Side-chain changes in a minibinder against a bacterial GIY-YIG domain-containing protein

The target was a GIY-YIG domain-containing protein from bacteria, and the sequence used may be a single domain of it.

Target sequence: MHYVYILKSEKDNRLYIGYSSDLKNRIKDHNEGLVGATKHRRPLELIYYEAYNDKKLAREREIQLKKFGSSYQGLIKRLKLK

Starting binder sequence: SDEDDDALIEFGVKQALELPPNTTVVIAGPPDGDGEIDAQEFEPGMSKKEILRALRRKIRKSKKRKRLHRFWRRFYRRYKRAISQ

Predicted complex (target, then binder):
Amino acid sequence: MHYVYILKSEKDNRLYIGYSSDLKNRIKDHNEGLVGATKHRRPLELIYYEAYNDKKLAREREIQLKKFGSSYQGLIKRLKLK
Amino acid sequence: SDEDDDALIEFGVKQALELPPNTTVVIAGPPDGDGEIDAQEFEPGMSKKEILRALRRKIRKSKKRKRLHRFWRRFYRRYKRAISQ
């Protein structure tokens, strides 16, 4: 299975958007400081994820969210700025 | 494939049976050829009744998309069976 996920940094209150085929271990890697993009932003909370049975769809969704356009803005509104 | 759909249904039903307290979970149904994703969102604190209602809505709205309709029907039946144990 393929996951598109959003972490919230408790340090800076900003979000991180990612993709993984192993969500549990990936979140662990983030909080253990093994991911360069987030190691100085720890701790990180998993607030949202989408599960797909198709890698291409998950990767395309990640790309759309990382544009920070209407897809992202609509999602952030639904999550009520958690 | 049906096997991939089964794996996602099993995962999604497990999540729906015990929702994470602070995480919104989305299960994306299989594609139906136009690239648009049909997905079900499960928010923290949704009740079994709310989940059943949401799944019945997915079944109703997917009637014209054969693979997606079968996916949501199978999800619903598996979830309903699990909560009756």

All structures and binding changes described here were predicted by computation, and none was observed experimentally.

Trial 1 changed the starting binder by D4P and Q15R. D4, in a loop before the first helix, lay against target N53, and Q15, within that helix, hydrogen-bonded to target Y49. The predicted effect on binding was strongly unfavorable. No reliable bound structure emerged, so new contacts could not be assigned. Proline may have constrained the approach to the helix, or the longer, charged arginine may have fitted poorly beside the tyrosine. The starting design remained the running best.

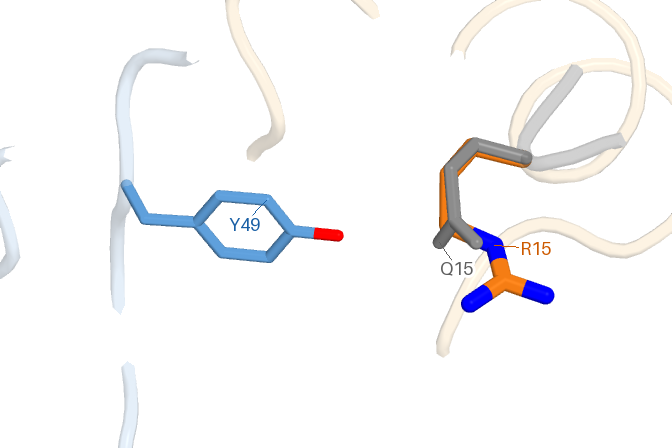
Q15R is shown with target Y49, with the old side chain gray, the new one orange and target residues blue, as in all the close-ups. Only one of the repeated predictions is pictured each time, with dashes for its possible hydrogen bonds; the description keeps to bonds found in a majority of the models.

Trial 2 combined F11T and P44R. F11, on the binder's first helix, rested against target M1, Y3, Y49 and A51, whereas the loop residue P44 only grazed target K82. The predicted outcome for binding was a large decline, and the pair was discarded. The complex could not be modelled with confidence. Threonine is small and a poor helix former, and probably could not cover this largely nonpolar patch, although an arginine near the target lysine may also have contributed.

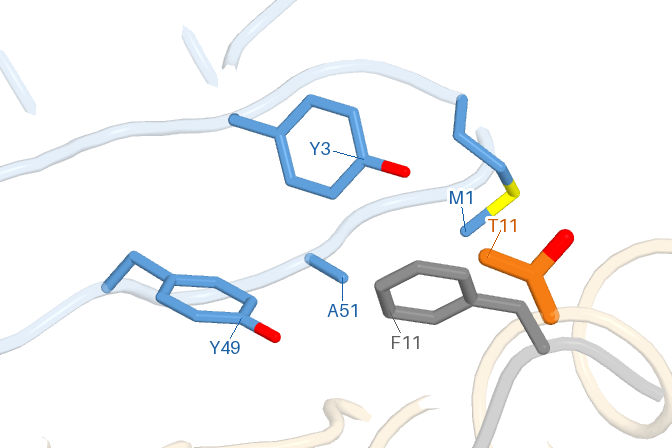
F11T is shown among target M1, Y3, Y49 and A51.

Trial 3 introduced T24D and E41I. T24, in the binder's first strand, formed backbone hydrogen bonds with target I47 and Y49 and packed against target Y48 and L79. E41, in the second strand, formed a salt bridge with target R78. With these changes, the binder was predicted to grip the target far worse, and neither was kept. Its placement was uncertain. Aspartate favors strands less than threonine and would bring charge to a nonpolar surface, while isoleucine cannot form a salt bridge, so either could have been responsible.

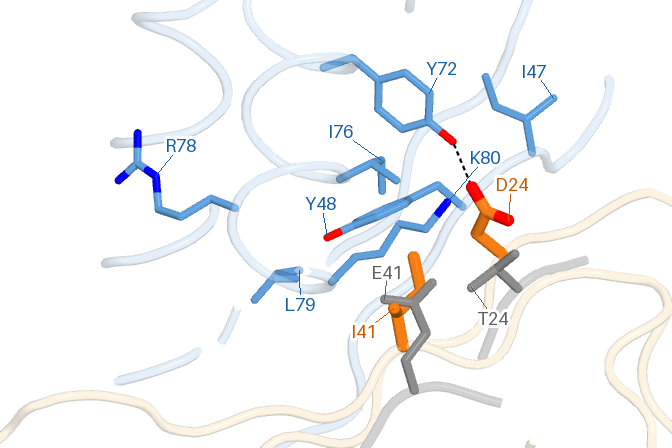
T24D and E41I are shown with target I47, Y48, Y72, I76, R78, L79 and K80.

Trial 4 made two changes in binder loops, N22R and R65N. N22 only brushed target E45, L46 and I47, and R65 had no persistent contact with the target. The predicted effect on binding was favorable, and this variant became the running best. R22 formed a salt bridge with target E45, while N65 still made no lasting contact. The long, positive side chain reaching an acidic neighbor was the likelier source of the gain, although the two changes were not tested separately.

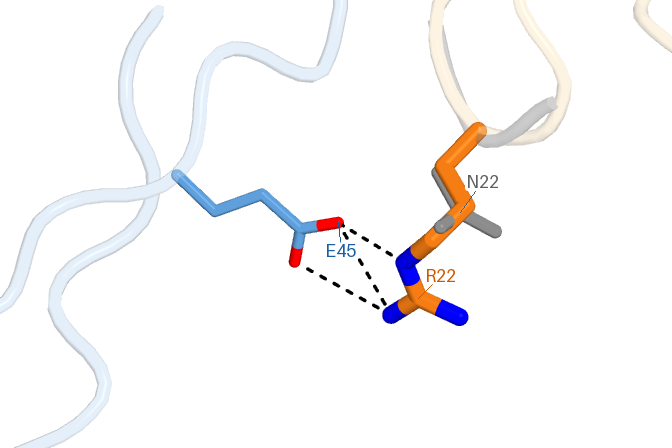
N22R is shown beside target E45.

Trial 5 paired Q15G with T24S. In the running best, Q15 hydrogen-bonded to target Y49, and T24 paired with the backbone of target I47 and Y49 while touching target Y48. The computed outcome for binding was a steep decline, so both changes were dropped. No dependable binding arrangement was found. Glycine tends to destabilize helices, and serine lacks the branching that suits threonine to a strand, so the pair may have loosened both structural elements facing the target.

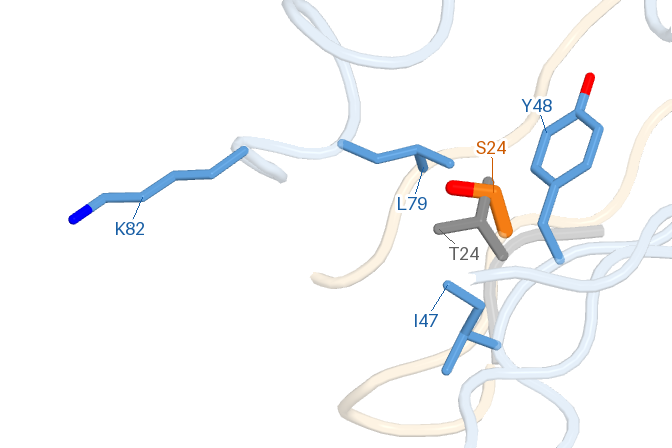
T24S is shown with target I47, Y48, L79 and K82.

Trial 6 shortened two binder side chains, through L8A and I37V. L8, on the first helix, contacted target M1, A51, Y52 and N53, and I37, in a loop, leaned on target L57. The resulting binder was expected to grip the target worse and was set aside. A8 reached only target N53, and the hydrogen bond from binder D5 to that residue disappeared, whereas V37 still touched target L57. This pattern suggested that the loss came mainly from removing leucine's nonpolar bulk.

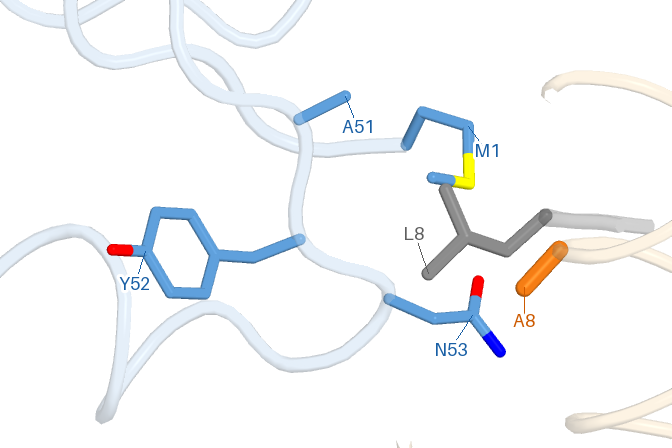
L8A is shown with target M1, A51, Y52 and N53.

Trial 7 altered the binder's first strand with V26N and A28L. V26 packed against target Y48 and E50 and made backbone hydrogen bonds to target Y49 and A51. A28 continued the backbone pairing with target A51 and touched target Y52. The predicted effect on binding was markedly unfavorable, leaving the running best unchanged. There was no trustworthy complex to inspect. Asparagine is a weak strand former, and leucine may have been too large where the two backbones approached closely.

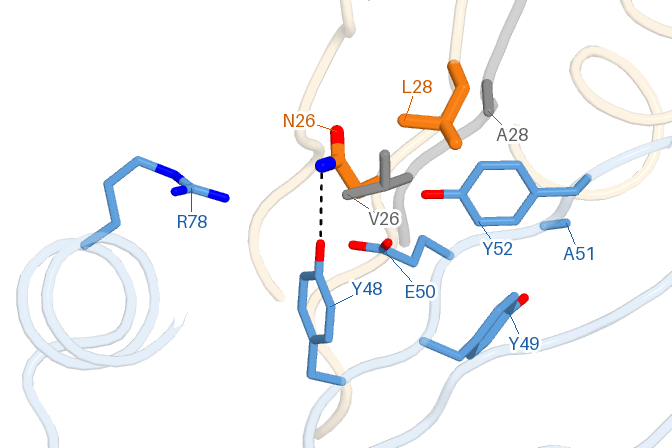
V26N and A28L are shown with target Y48, Y49, E50, A51, Y52 and R78.

Trial 8 combined D4N and A28Y. Binder D4 lay against target N53, and A28 sat beside target Y52 while bonding through its backbone to target A51. The modelled outcome for binding was a large decline, and the variant was not retained. Its bound position could not be established. Since D4N nearly preserved side-chain shape, crowding by tyrosine seemed the simpler explanation and agreed with the leucine result, though the lost charge could not be excluded.

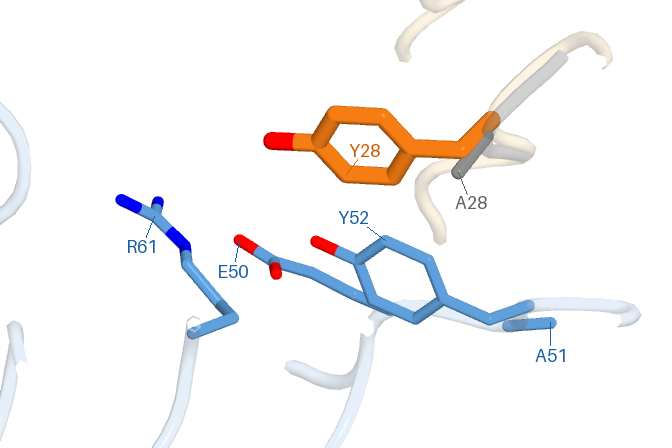
A28Y is shown with target E50, A51, Y52 and R61.

Trial 9 placed D5W and F11H on the binder's first helix. D5 hydrogen-bonded to target N53, and F11 covered target M1, Y3, Y49 and A51. With this pair, the binder was predicted to grip the target better, and it became the running best. W5 packed against target N53, while H11 kept contact with target M1 and hydrogen-bonded to target Y49. Binder R22 also settled against target E45, but D4 and L8 lost their packing on target N53, and Q15 lost its bond to target Y49. Histidine may have helped by offering a polar partner to the tyrosine within a flat ring, and tryptophan by supplying a broad surface, but their shares were unresolved.

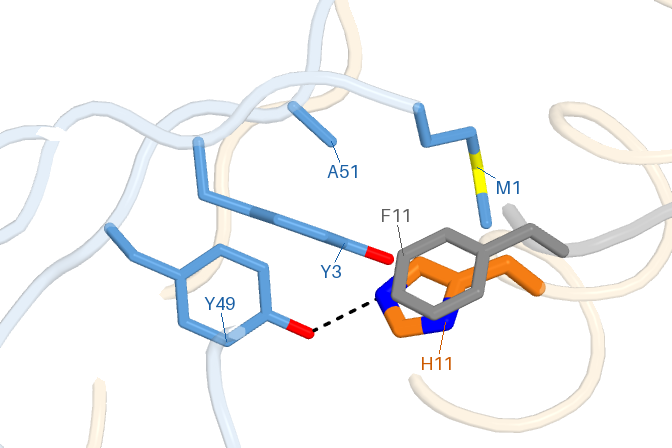
F11H is shown with target M1, Y3, Y49 and A51.

Trial 10 revisited those positions with W5Q and H11L. W5 had rested on target N53, and H11 had touched target M1 and hydrogen-bonded to target Y49. The computed effect on binding was strongly unfavorable, so W5 and H11 were retained. The variant had no confidently placed interface. Glutamine offers less packing surface than tryptophan, and leucine has neither a ring nor a side-chain hydrogen-bonding group, so both advantages proposed for the previous pair may have been lost.

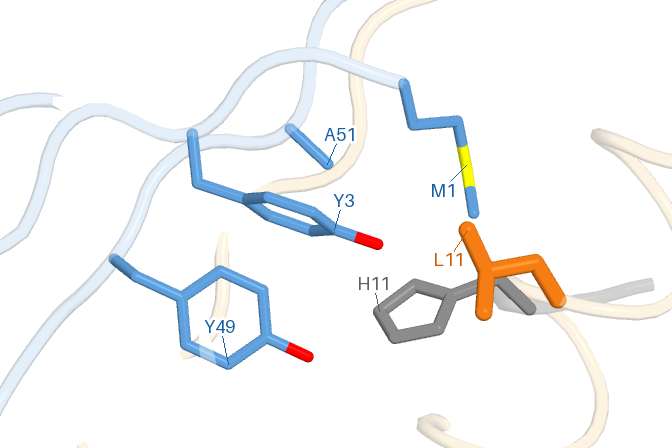
H11L is shown with target M1, Y3, Y49 and A51, with the variant laid onto the earlier design's pose.

Trial 11 introduced V26A and G33D. Binder V26 lay against target Y48 and E50 within the paired strand, and G33, in a loop, had no stable target contact. The predicted outcome for binding was an improvement, and both changes entered the running best. A26 preserved that packing and the backbone bonds to target Y49 and A51, D33 made no lasting contact, and binder I37 gained contact with target Y52. The smaller side chain may have let the binder settle more closely, although an indirect effect of D33 on its loop was also possible.

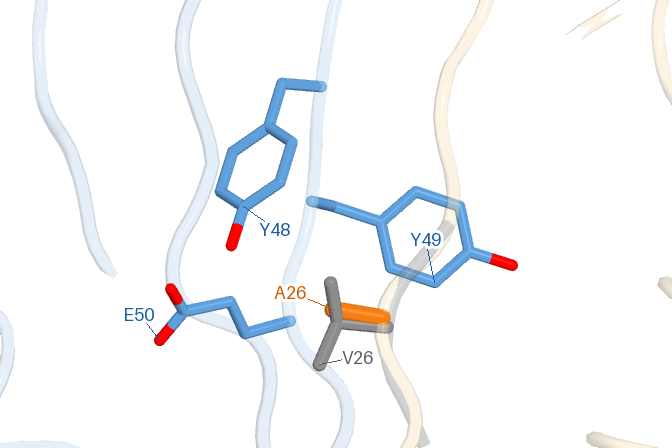
V26A is shown with target Y48, Y49 and E50.

Trial 12 combined E3N and A26Y. E3, in the binder's opening loop, had no regular target partner, while A26 touched target Y48 and E50 and paired with the target backbone. This binder was predicted to grip the target much worse and was discarded. Y26 kept the same partners, N3 acquired none, and binder Q15 regained its hydrogen bond to target Y49. The contacts alone did not explain the decline, but a large ring may have strained a site that accommodated alanine and valine.

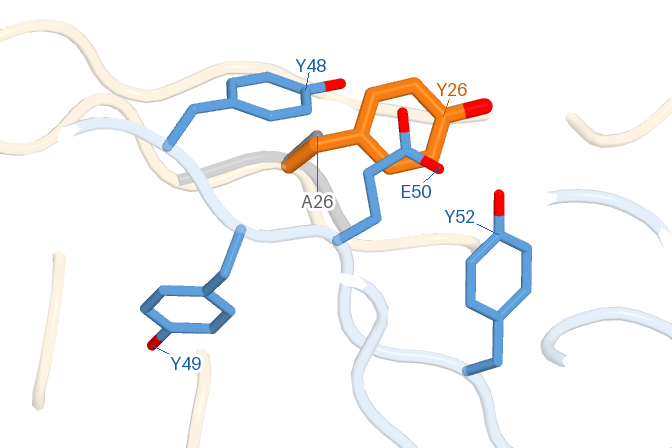
A26Y is shown with target Y48, Y49, E50 and Y52.

Trial 13 made the changes H11F and R22G. Binder H11 packed against target M1 and Y49 and hydrogen-bonded to the latter, and R22 both touched target E45 and formed a salt bridge with it. The predicted effect on binding was sharply unfavorable, and the running best stood. F11 recovered its original contacts with target M1, Y3, Y49 and A51, and binder Q15 bonded to target Y49 again, but G22 scarcely reached target E45, L46 and I47. Wider nonpolar coverage apparently did not compensate for losing the salt bridge and the histidine hydrogen bond together.

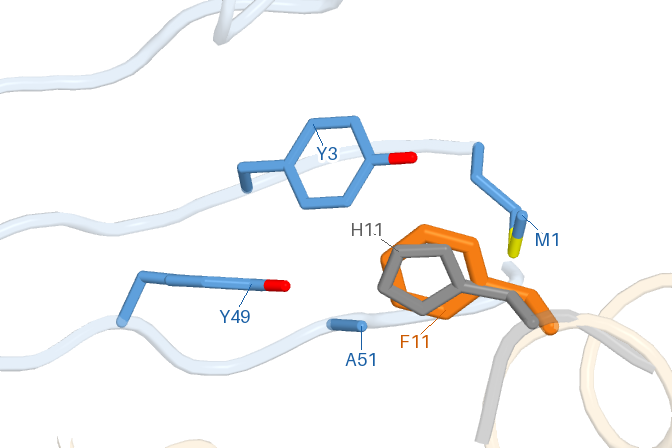
H11F is shown with target M1, Y3, Y49 and A51.

Trial 14 paired E3M with Q15Y. Binder E3 had no sustained target contact, and Q15 by then only skimmed target Y49. The modelled outcome for binding was a large decline, and neither change was carried forward. M3 found no steady partner, Y15 remained marginal to target Y49, and binder H11 gained contact with target Y3. These small differences left the result unexplained.

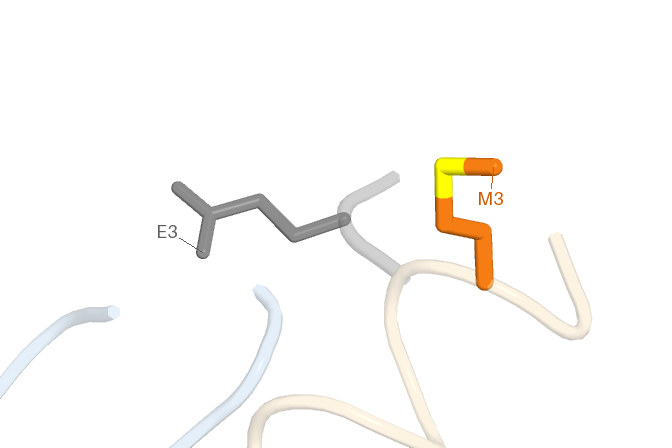
E3M is shown with the old binder laid onto the new pose, and no target residue is close enough to be drawn.

Trial 15 changed the binder's first strand by T24V and A26H. T24 packed against target Y48 and L79, A26 against target Y48 and E50, and both took part in backbone pairing. With these changes, the binder was expected to grip the target far worse, and they were rejected. All of those contacts persisted, H26 added a hydrogen bond to target Y48, and binder Q15 bonded to target Y49. The contacts therefore did not account for the loss. A ring at position 26 may again have been too bulky, or the threonine hydroxyl may have mattered.

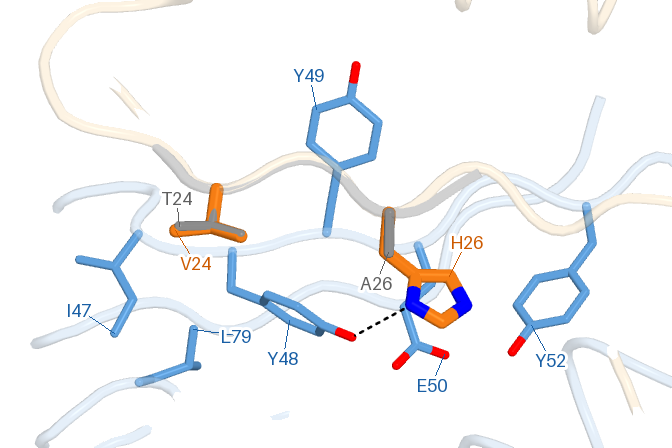
A26H and T24V are shown with target I47, Y48, Y49, E50, Y52 and L79.

Trial 16 combined D4Q and V25E. Binder D4 made only glancing contact with target N53, and V25, in the first strand, packed against target Y49. The predicted effect on binding was strongly unfavorable, and the pair was dropped. No credible bound structure was obtained. Replacing a nonpolar, strand-favoring valine with a charged residue against the tyrosine was the more plausible cause, though it was not isolated.

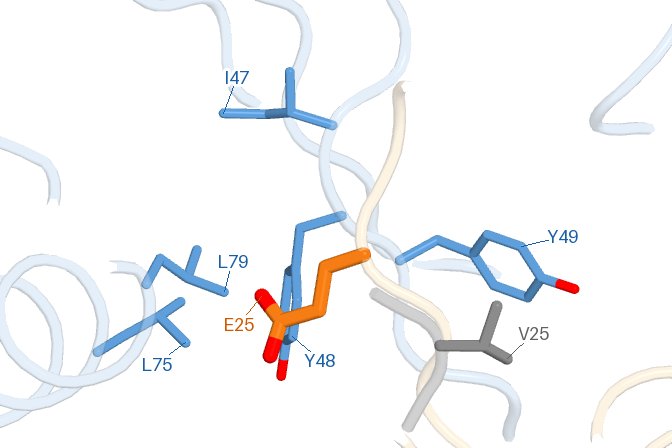
V25E is shown with target I47, Y48, Y49, L75 and L79, with the variant laid onto the earlier design's pose.

The best design overall came from trial 11 and carried D5W, F11H, N22R, V26A, G33D and R65N. It was predicted to bind far better than the starting design, with a confidently modelled interface.

Final binder sequence: SDEDWDALIEHGVKQALELPPRTTVAIAGPPDDDGEIDAQEFEPGMSKKEILRALRRKIRKSKKNKRLHRFWRRFYRRYKRAISQ

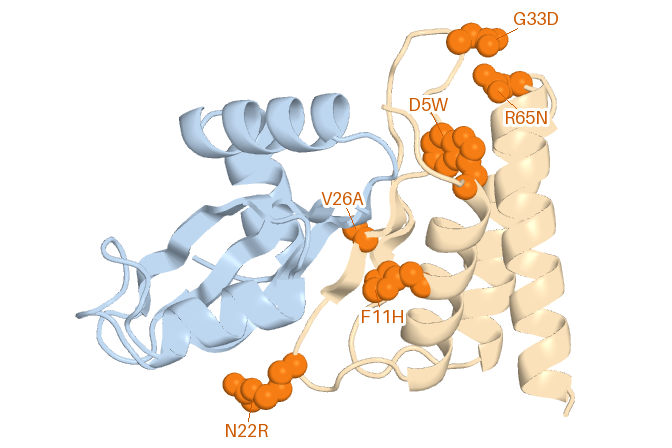
The whole final complex is shown with the target pale blue, the binder pale orange and the side chains that differ from the start as orange spheres.

Taken together, the predictions favored a binder strand that paired through positions 24, 26 and 28 with the backbone of target I47, Y49 and A51. They favored threonine at 24, valine at 25 against target Y49, and alanine at 26 and 28, with T23 bonding to the backbone of target L46. On the binder helix, the preferred combination was tryptophan at 5 against target N53, leucine at 8 over target M1 and A51, and histidine at 11 bonding to target Y49. At the margins, the favored design paired R22 with target E45 and E41 with target R78, and laid nonpolar P31 and I37 against target L57.

Because every trial made two changes, these preferences remained inferences. The predictions argued against rings at binder position 26, larger side chains at 28, acidic residues at 24 or 25, and trimming L8 or R22. Every replacement of T24 or Q15 also belonged to a variant predicted to bind far worse, even though a hydrogen bond from Q15 to target Y49 appeared dispensable. Overall, the predictions favored small side chains where the strands met, with charged and hydrogen-bonding groups placed beside matching target partners.